# Tuning a minibinder against a Herbaspirillum gamma-glutamylcyclotransferase family protein

Target sequence: MPKVFVYGSLKRGQSNAFMMEGAQFVAPARSVQCWRLVALPHYPALVREEGPCRITGEVWEVPETMMAELDRFEEVPVLYTRQEIEVELEGQEGRTADRLLMAHAYFMPTVLAAAGRELREGRWPA

Starting binder, 65 residues: MSENKTAKEKKLEVLQQIIENLEKYLKDNPGSKLEKEARELLKKVKELYKKYADSDDENIPPAAP

The predicted pose of the binder on its target:
């Protein structure tokens, strides 16, 4: 079952969390790499650029049919593209290597994110 | 103030802002390595804007991972 790393409005308690009905929450997580995260009106975006810190988010297990729905909702490939990134689950016991996994994450093309306000702490909302 | 905006209205605001930002980028950055990509995306985002603006469905899906 695919894993998705969400870092914005799809997170629990955020405005679009209802879209995750039918998926299984796994854990809070942080990206292993440091990425650039920006704020746009109403939501954030990851950019495929090195940033100041690891990105805070959540890992969910989603059905394959739901992956197609999320891609449609995220306007893939116009507004976002999807790639797998390494993430570290938080709130889990054990060694770091046992908490690492690959999850799908949505990235915005750099040129679309250019006017966004940088979130230097890697967390949305800030 | 904006608490009564529909999902469609919020989506259109986001798309309009993206269009404006791309147009400003192209004006301010002639000849950049991103110029071709910016022009292609501008065309596609304008098409998305028209698609949602012409839709009667007020429950347009959000764009926000």
């Amino acid at each position: 079952m695919p894993k998705v790393f969400v870092y914005g409005s799809l997170k629990r308690g955020q405005s679009n969390a209802f879209m995750m009905e039918g998926a299984q929450f796994v854990a809070p997580a942080r990206s292993v790499q440091c990425w650039r995260l920006v704020a746009l009106p109403h939501y954030p975006a990851l950019v495929r650029e090195e940033g100041p810190c690891r990105i805070t988010g959540e890992v969910w297990e989603v059905p394959e049919t739901m992956m197609a729905e999320l891609d449609r909702f995220e306007e893939v490939p116009v507004l976002y593209t999807r790639q797998e990134i390494e993430v570290e689950l938080e709130g889990q016991e054990g060694r770091t290597a046992d908490r690492l996994l690959m999850a799908h994450a949505y990235f915005m093309p750099t040129v679309l994110a250019a006017a966004g306000r940088e979130l230097r702490e890697g967390r949305w909302p800030a | 103030m904006s608490e009564n905006k529909t999902a469609k209205e919020k989506k259109l605001e986001v798309l309009q802002q993206i269009i404006e930002n791309l147009e400003k980028y192209l004006k301010d950055n002639p000849g950049s390595k991103l110029e071709k990509e910016a022009r292609e995306l501008l065309k596609k985002v304008k098409e998305l804007y028209k698609k949602y603006a012409d839709s009667d469905d007020e429950n347009i899906p959000p764009a926000a991972p």

The site on this target has a hydrophobic stretch, including Val78, Leu79, Val111 and Leu112, with acidic Glu75 at its edge. The binder lays two helices across it. Its C-terminal tail reaches the target's Tyr7, Gly8 and Ser9, a loop that offers hydrogen bonds.

All structures and binding effects described here are computed, not measured. Each design adds mutations to the running best, initially the starting binder, and every mutated residue belongs to the binder.

## The helices and the hydrophobic stretch

The first design changes Leu48 to Gly in helix 2, where the leucine rests against target Glu75, Val78 and Leu79. Predicted affinity falls, and the binder cannot be placed with confidence. Glycine probably costs both side-chain packing and helix stability.

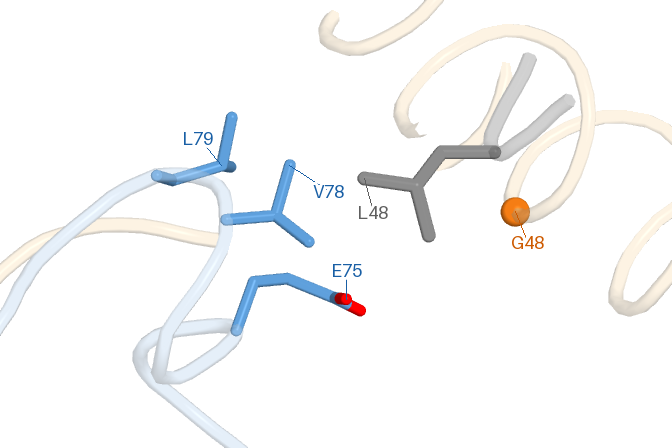
Leu48 to Gly, with the old side chain in gray, the new residue in orange, and target Glu75, Val78 and Leu79 in blue. Throughout, dashed lines are the polar contacts of just the one model drawn; the text counts only contacts that most of the models share.

Next, Leu48 to Phe is paired with Leu34 to Met, at a position that only grazes target Val111. The pair lowers predicted affinity. Phe48 keeps target Glu75 and Val78 but loses Leu79, while Met34 stays peripheral. The ring may fit poorly, though either mutation could be responsible.

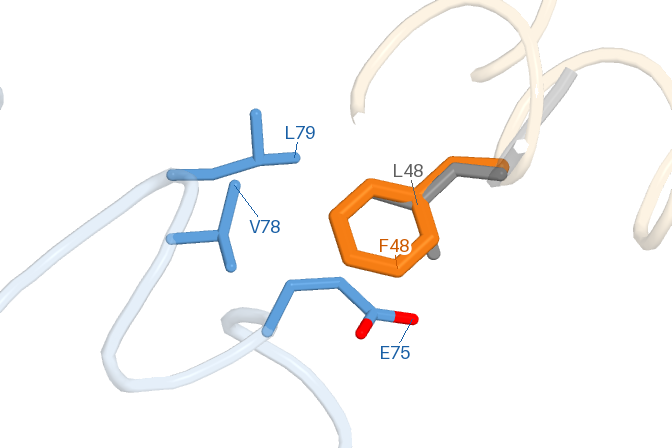
Leu48 to Phe beside target Glu75, Val78 and Leu79.

In helix 1, Ile18 to Met comes with Asn21 to Leu. Ile18 brushes target Leu79 and Leu112, and Asn21 lies against target Ala115. Predicted affinity drops. Met18 now packs on both leucines and Leu21 retains the alanine contact, so the contacts do not explain the loss.

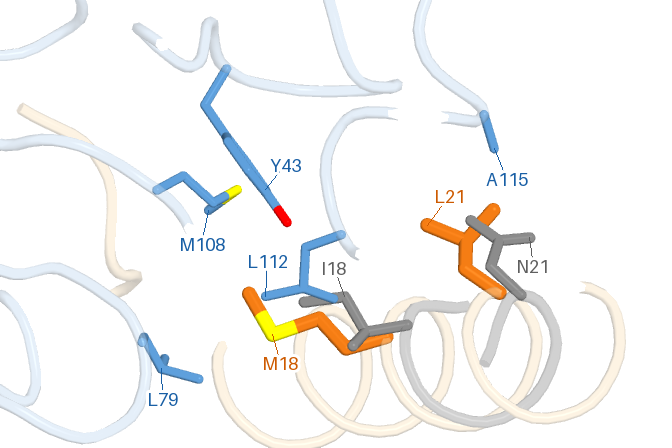
Ile18 to Met and Asn21 to Leu near target Leu79, Leu112 and Ala115.

Leu48 to Arg puts a positive charge where the leucine meets target Glu75, Val78 and Leu79. The result is a fall in predicted affinity. Arg48 forms a salt bridge with target Glu75 but gives up the hydrophobic contacts, suggesting that the charge pair cannot repay the lost packing.

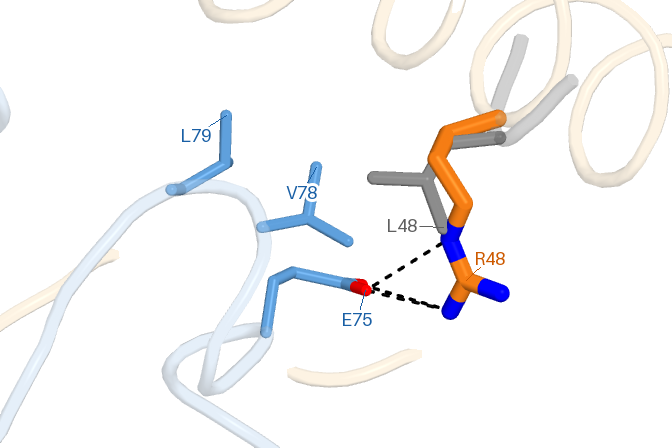
Leu48 to Arg with target Glu75, Val78 and Leu79.

## The chain ends and helix 2

Val45 to Tyr and Ala63 to Leu enlarge two lightly engaged residues, Val45 near target Val78 and Leu79, and Ala63 near target Tyr43, Phe73 and Glu74. Predicted affinity falls. Both new side chains pack more fully, but binder Leu41 loses target Leu112, and binder Ala64 loses its hydrogen bond to target Ser9. The added bulk may displace its neighbors.

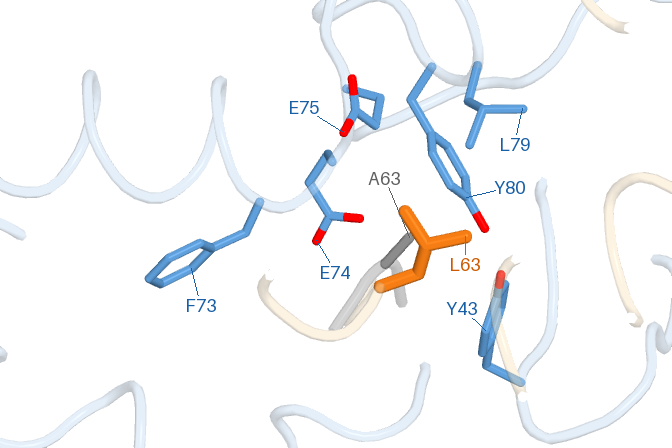
Ala63 to Leu among target Tyr43, Glu74 and Leu79.

Pro65 to Leu alters the tail's tip, which hydrogen-bonds to the backbone of target Tyr7 and Gly8 and nestles among target Tyr7, Glu74, Tyr80 and Tyr106. Predicted affinity is about the same, so proline stays. Leu65 keeps much of that packing and bonds instead to target Ser9 and Glu74, apparently an even trade.

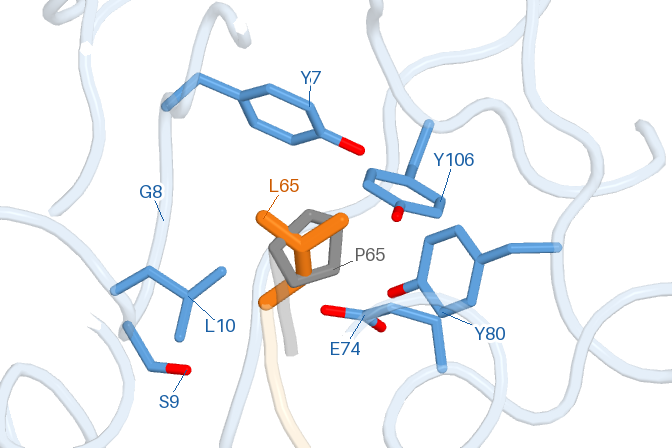
Pro65 to Leu with target Tyr7, Ser9, Glu74 and Tyr106.

At the other end of the chain, Ser2 to Phe replaces a residue with no lasting target contact. Predicted affinity rises, and this becomes the running best. Phe2 lies against target His42, while binder Ile18, Tyr25 and Leu34 gain packing and binder Leu15 and Pro65 lose some. The benefit could come from the meeting of the two rings or from these wider adjustments.

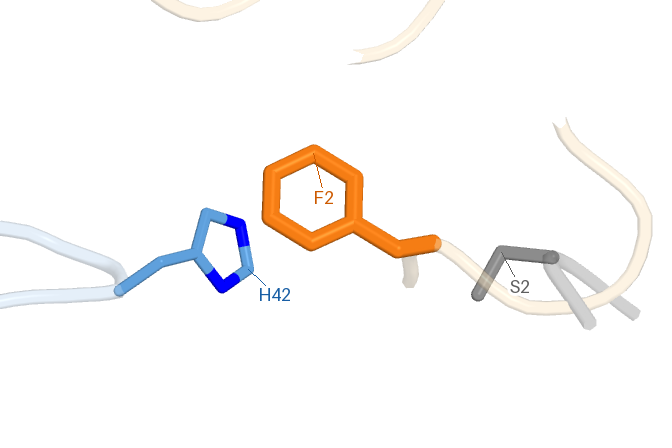
Ser2 to Phe beside target His42, with the old binder laid onto the new pose.

Phe2 to Ala and Glu37 to Gly trim side chains that touch target His42 and Val111, respectively. There is little change in predicted affinity, and neither is kept. Both contacts vanish, but the binder shifts and its Lys10 and Glu13 engage target His42, which may compensate.

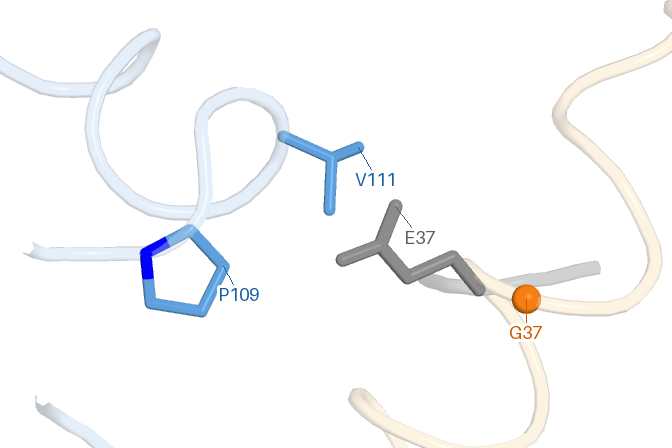
Glu37 to Gly near target Pro109 and Val111.

Another design combines Phe2 to Asp, at the contact with target His42, and Ala38 to Thr, at the fringe of target Val111. Predicted affinity holds roughly steady, leaving the running best in place. Thr38 remains marginal, and Asp2 still touches target His42, joined by binder Lys10 and Glu13. An aromatic ring thus seems to be only one way to engage this histidine.

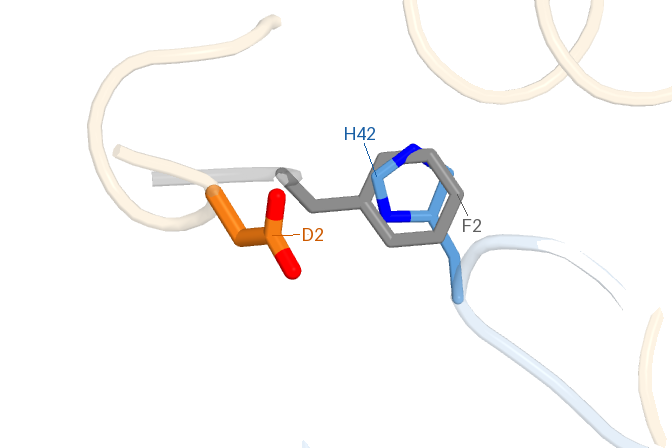
Phe2 to Asp beside target His42, with the old binder laid onto the new pose.

## The helical face and the tail

Leu15 to Arg and Leu22 to Lys add charges to helix 1. Leu15 skims target Leu79, while Leu22 sits against target Val111 and Leu112. Predicted affinity falls sharply, and no reliable binding arrangement emerges. Burying charge against hydrocarbon is a likely cause, although the two mutations cannot be separated.

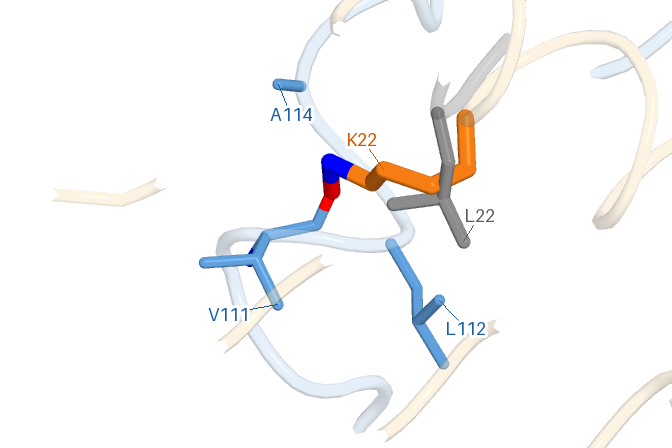
Leu22 to Lys with target Val111, Leu112 and Ala114.

Leu48 to Asn puts a polar group of similar size where the running best touches target Val78. The fall in predicted affinity is large, and the binder's placement becomes uncertain. An amide is costly to pull out of water without a hydrogen-bond partner, so this position probably needs hydrophobic character as well as volume.

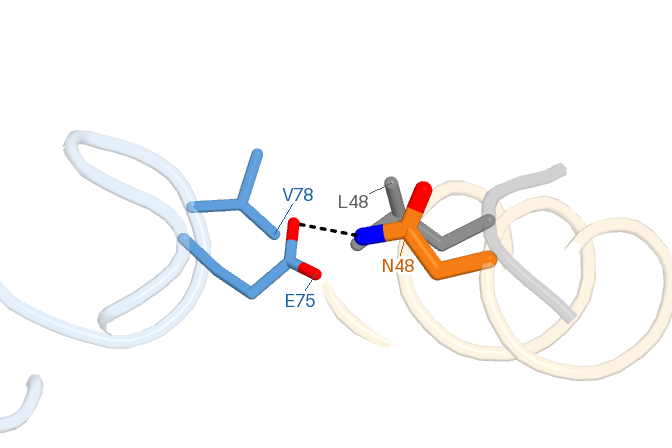
Leu48 to Asn beside target Glu75 and Val78.

Lys44 to Ala and Asp54 to Ala remove two charges from helix 2. Lys44 leans on target Val78, and Asp54 has no consistent target partner. Predicted affinity barely moves, and the pair is not carried forward. Ala44 still reaches the valine, perhaps supplying all the packing needed there.

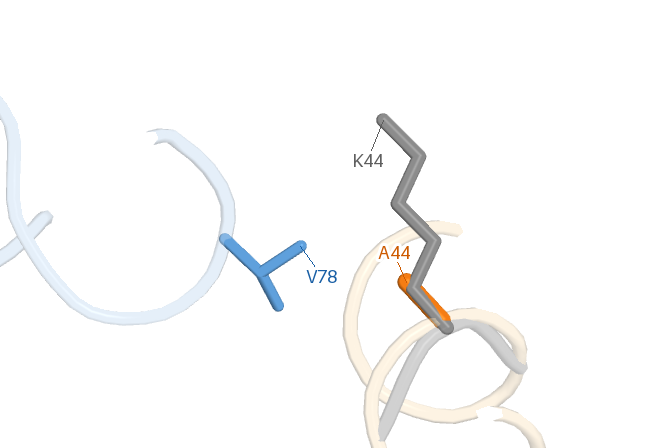
Lys44 to Ala, from the paired design, against target Val78.

Leu22 to His and Pro65 to His alter separate regions. Leu22 covers target Val111 and Leu112, while Pro65 now bonds to target Ser9 and touches target Glu74 and Tyr80. Predicted affinity drops steeply, with no dependable pose. Since position 65 tolerates leucine, suspicion falls on the polar ring at 22, but His65 may also contribute.

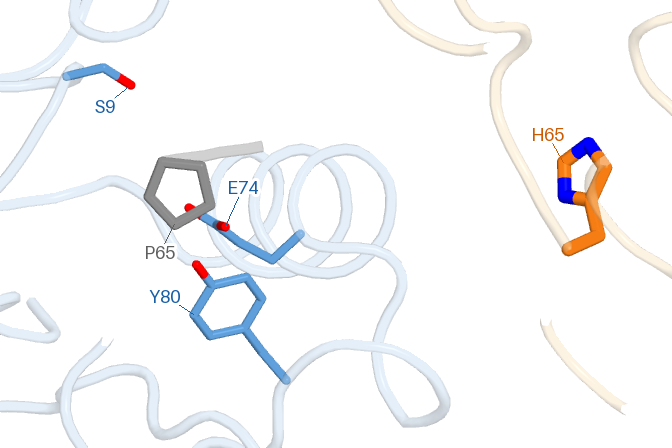
Pro65 to His near target Ser9, Glu74 and Tyr80, with the variant laid onto the earlier design's pose.

Lys44 to Glu reverses the charge beside target Val78. Predicted affinity goes down. Glu44 keeps that contact, though binder Tyr25, Pro61 and Pro62 lose some packing. Repulsion from nearby target Glu75 is a plausible reason.

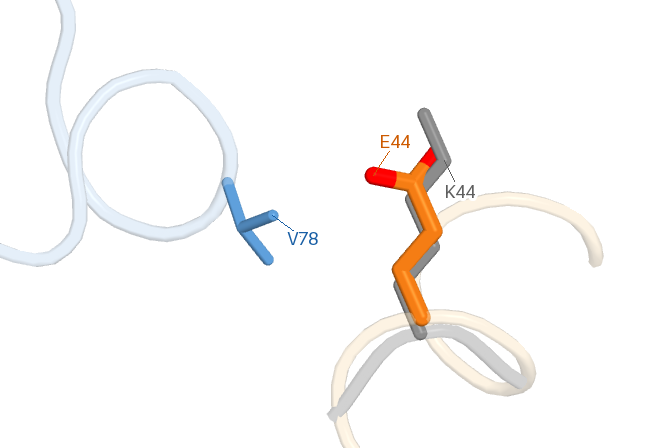
Lys44 to Glu against target Val78.

Lys44 to Ala, now alone, shortens the same side chain over target Val78. Predicted affinity is essentially unchanged, and lysine stays. Ala44 preserves the contact, which suggests that glutamate's penalty comes from adding a negative charge more than from removing a positive one.

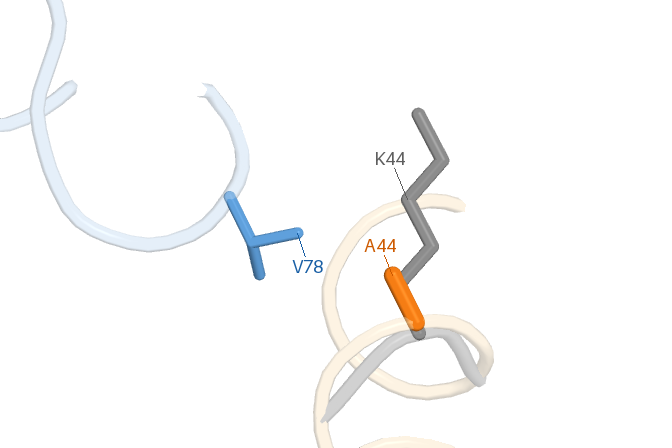
Lys44 to Ala against target Val78.

Leu48 to Ile accompanies Ala64 to Gly. The leucine contacts target Val78, and the alanine's backbone bonds to target Ser9. Together they raise predicted affinity, and both join Phe2 in the running best. Ile48 touches target Glu75 and Val78, while Gly64 bonds to target Ser9 and Glu74. The pose also shifts, bringing binder Lys10 and Glu13 onto target His42. Isoleucine keeps the aliphatic character, and glycine may let the tail settle closer, but neither can be credited alone.

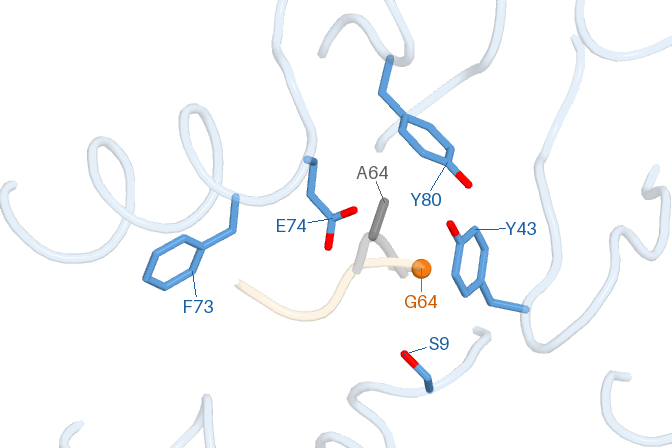
Ala64 to Gly among target Ser9, Tyr43 and Glu74.

## Around target Val111 and Leu112

Leu34 to Tyr and Val45 to Ile add bulk to helix 2. In the running best, Leu34 has no stable target contact and Val45 meets target Leu112. Predicted affinity falls a long way. Tyr34 reaches target Thr110 and Val111, and Ile45 adds target Val78 and Leu79, yet helix 1 loses contacts with target Leu40, Pro41 and Ala115. Enlarging one helix may lever the other out of position.

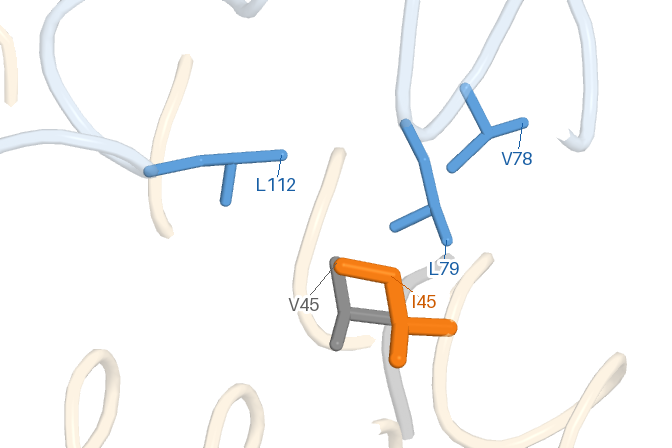
Val45 to Ile with target Val78, Leu79 and Leu112.

Asn21 to Asp and Leu22 to Pro change neighbors in helix 1, the first touching target Ala115 and the second target Val111 and Leu112. A large fall in predicted affinity follows. Asp21 keeps its contact, but Pro22 loses target Leu112. Proline lacks the backbone hydrogen that a helix uses and probably distorts this one, though the new charge may matter too.

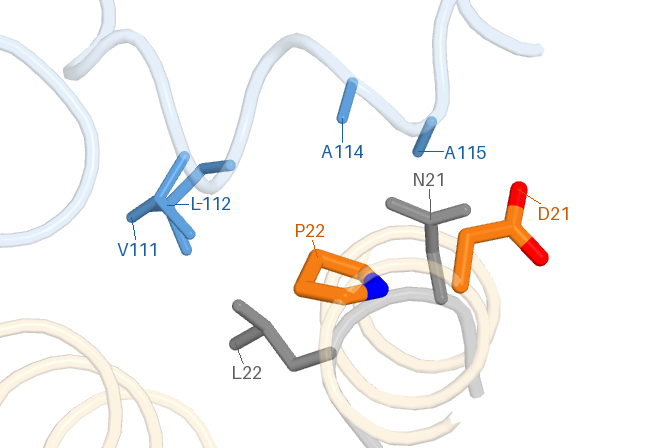
Leu22 to Pro and Asn21 to Asp near target Val111, Leu112 and Ala115.

## The whole interface

The best design overall carries Ser2 to Phe, Leu48 to Ile and Ala64 to Gly. Its interface is confidently modelled, and its predicted affinity is far above that of the starting binder.

Final sequence: MFENKTAKEKKLEVLQQIIENLEKYLKDNPGSKLEKEARELLKKVKEIYKKYADSDDENIPPAGP

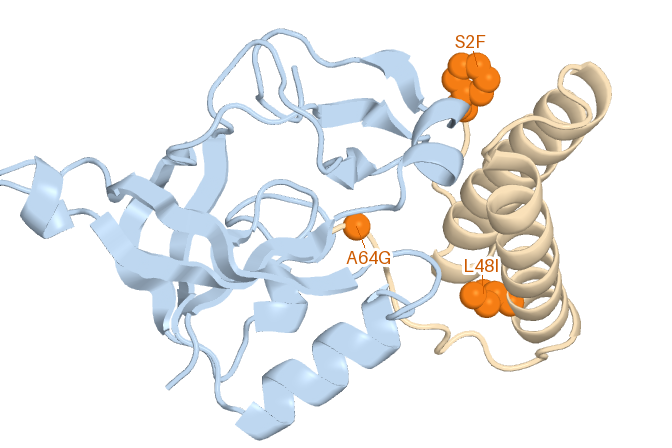
The final complex, with the target in pale blue, the binder in pale orange, and side chains that differ from the start as orange spheres.

The predictions favor an aliphatic face over the target's hydrophobic stretch, supplied by binder Leu15, Ile18, Leu22, Leu41, Val45 and Ile48. Position 48 does best with leucine or isoleucine, and position 22 appears to need leucine, although it is only ever mutated alongside another residue. Position 44 accepts lysine or alanine.

Around that face, binder Lys51 and Tyr52 make polar contacts with target Glu75, and binder Lys10 and Glu13 engage target His42. Phe2 helps when introduced but is not a steady contact in the final pose. In the tail, the predictions favor small residues at 63 and 64, whose backbones bond to target Ser9, followed by proline or leucine.

They disfavor glycine or polar side chains in the hydrophobic face, proline within helix 1, and negative charge at 44. Extra bulk at 34, 45 and 63 also fares poorly in the pairs tried, even when it creates new contacts.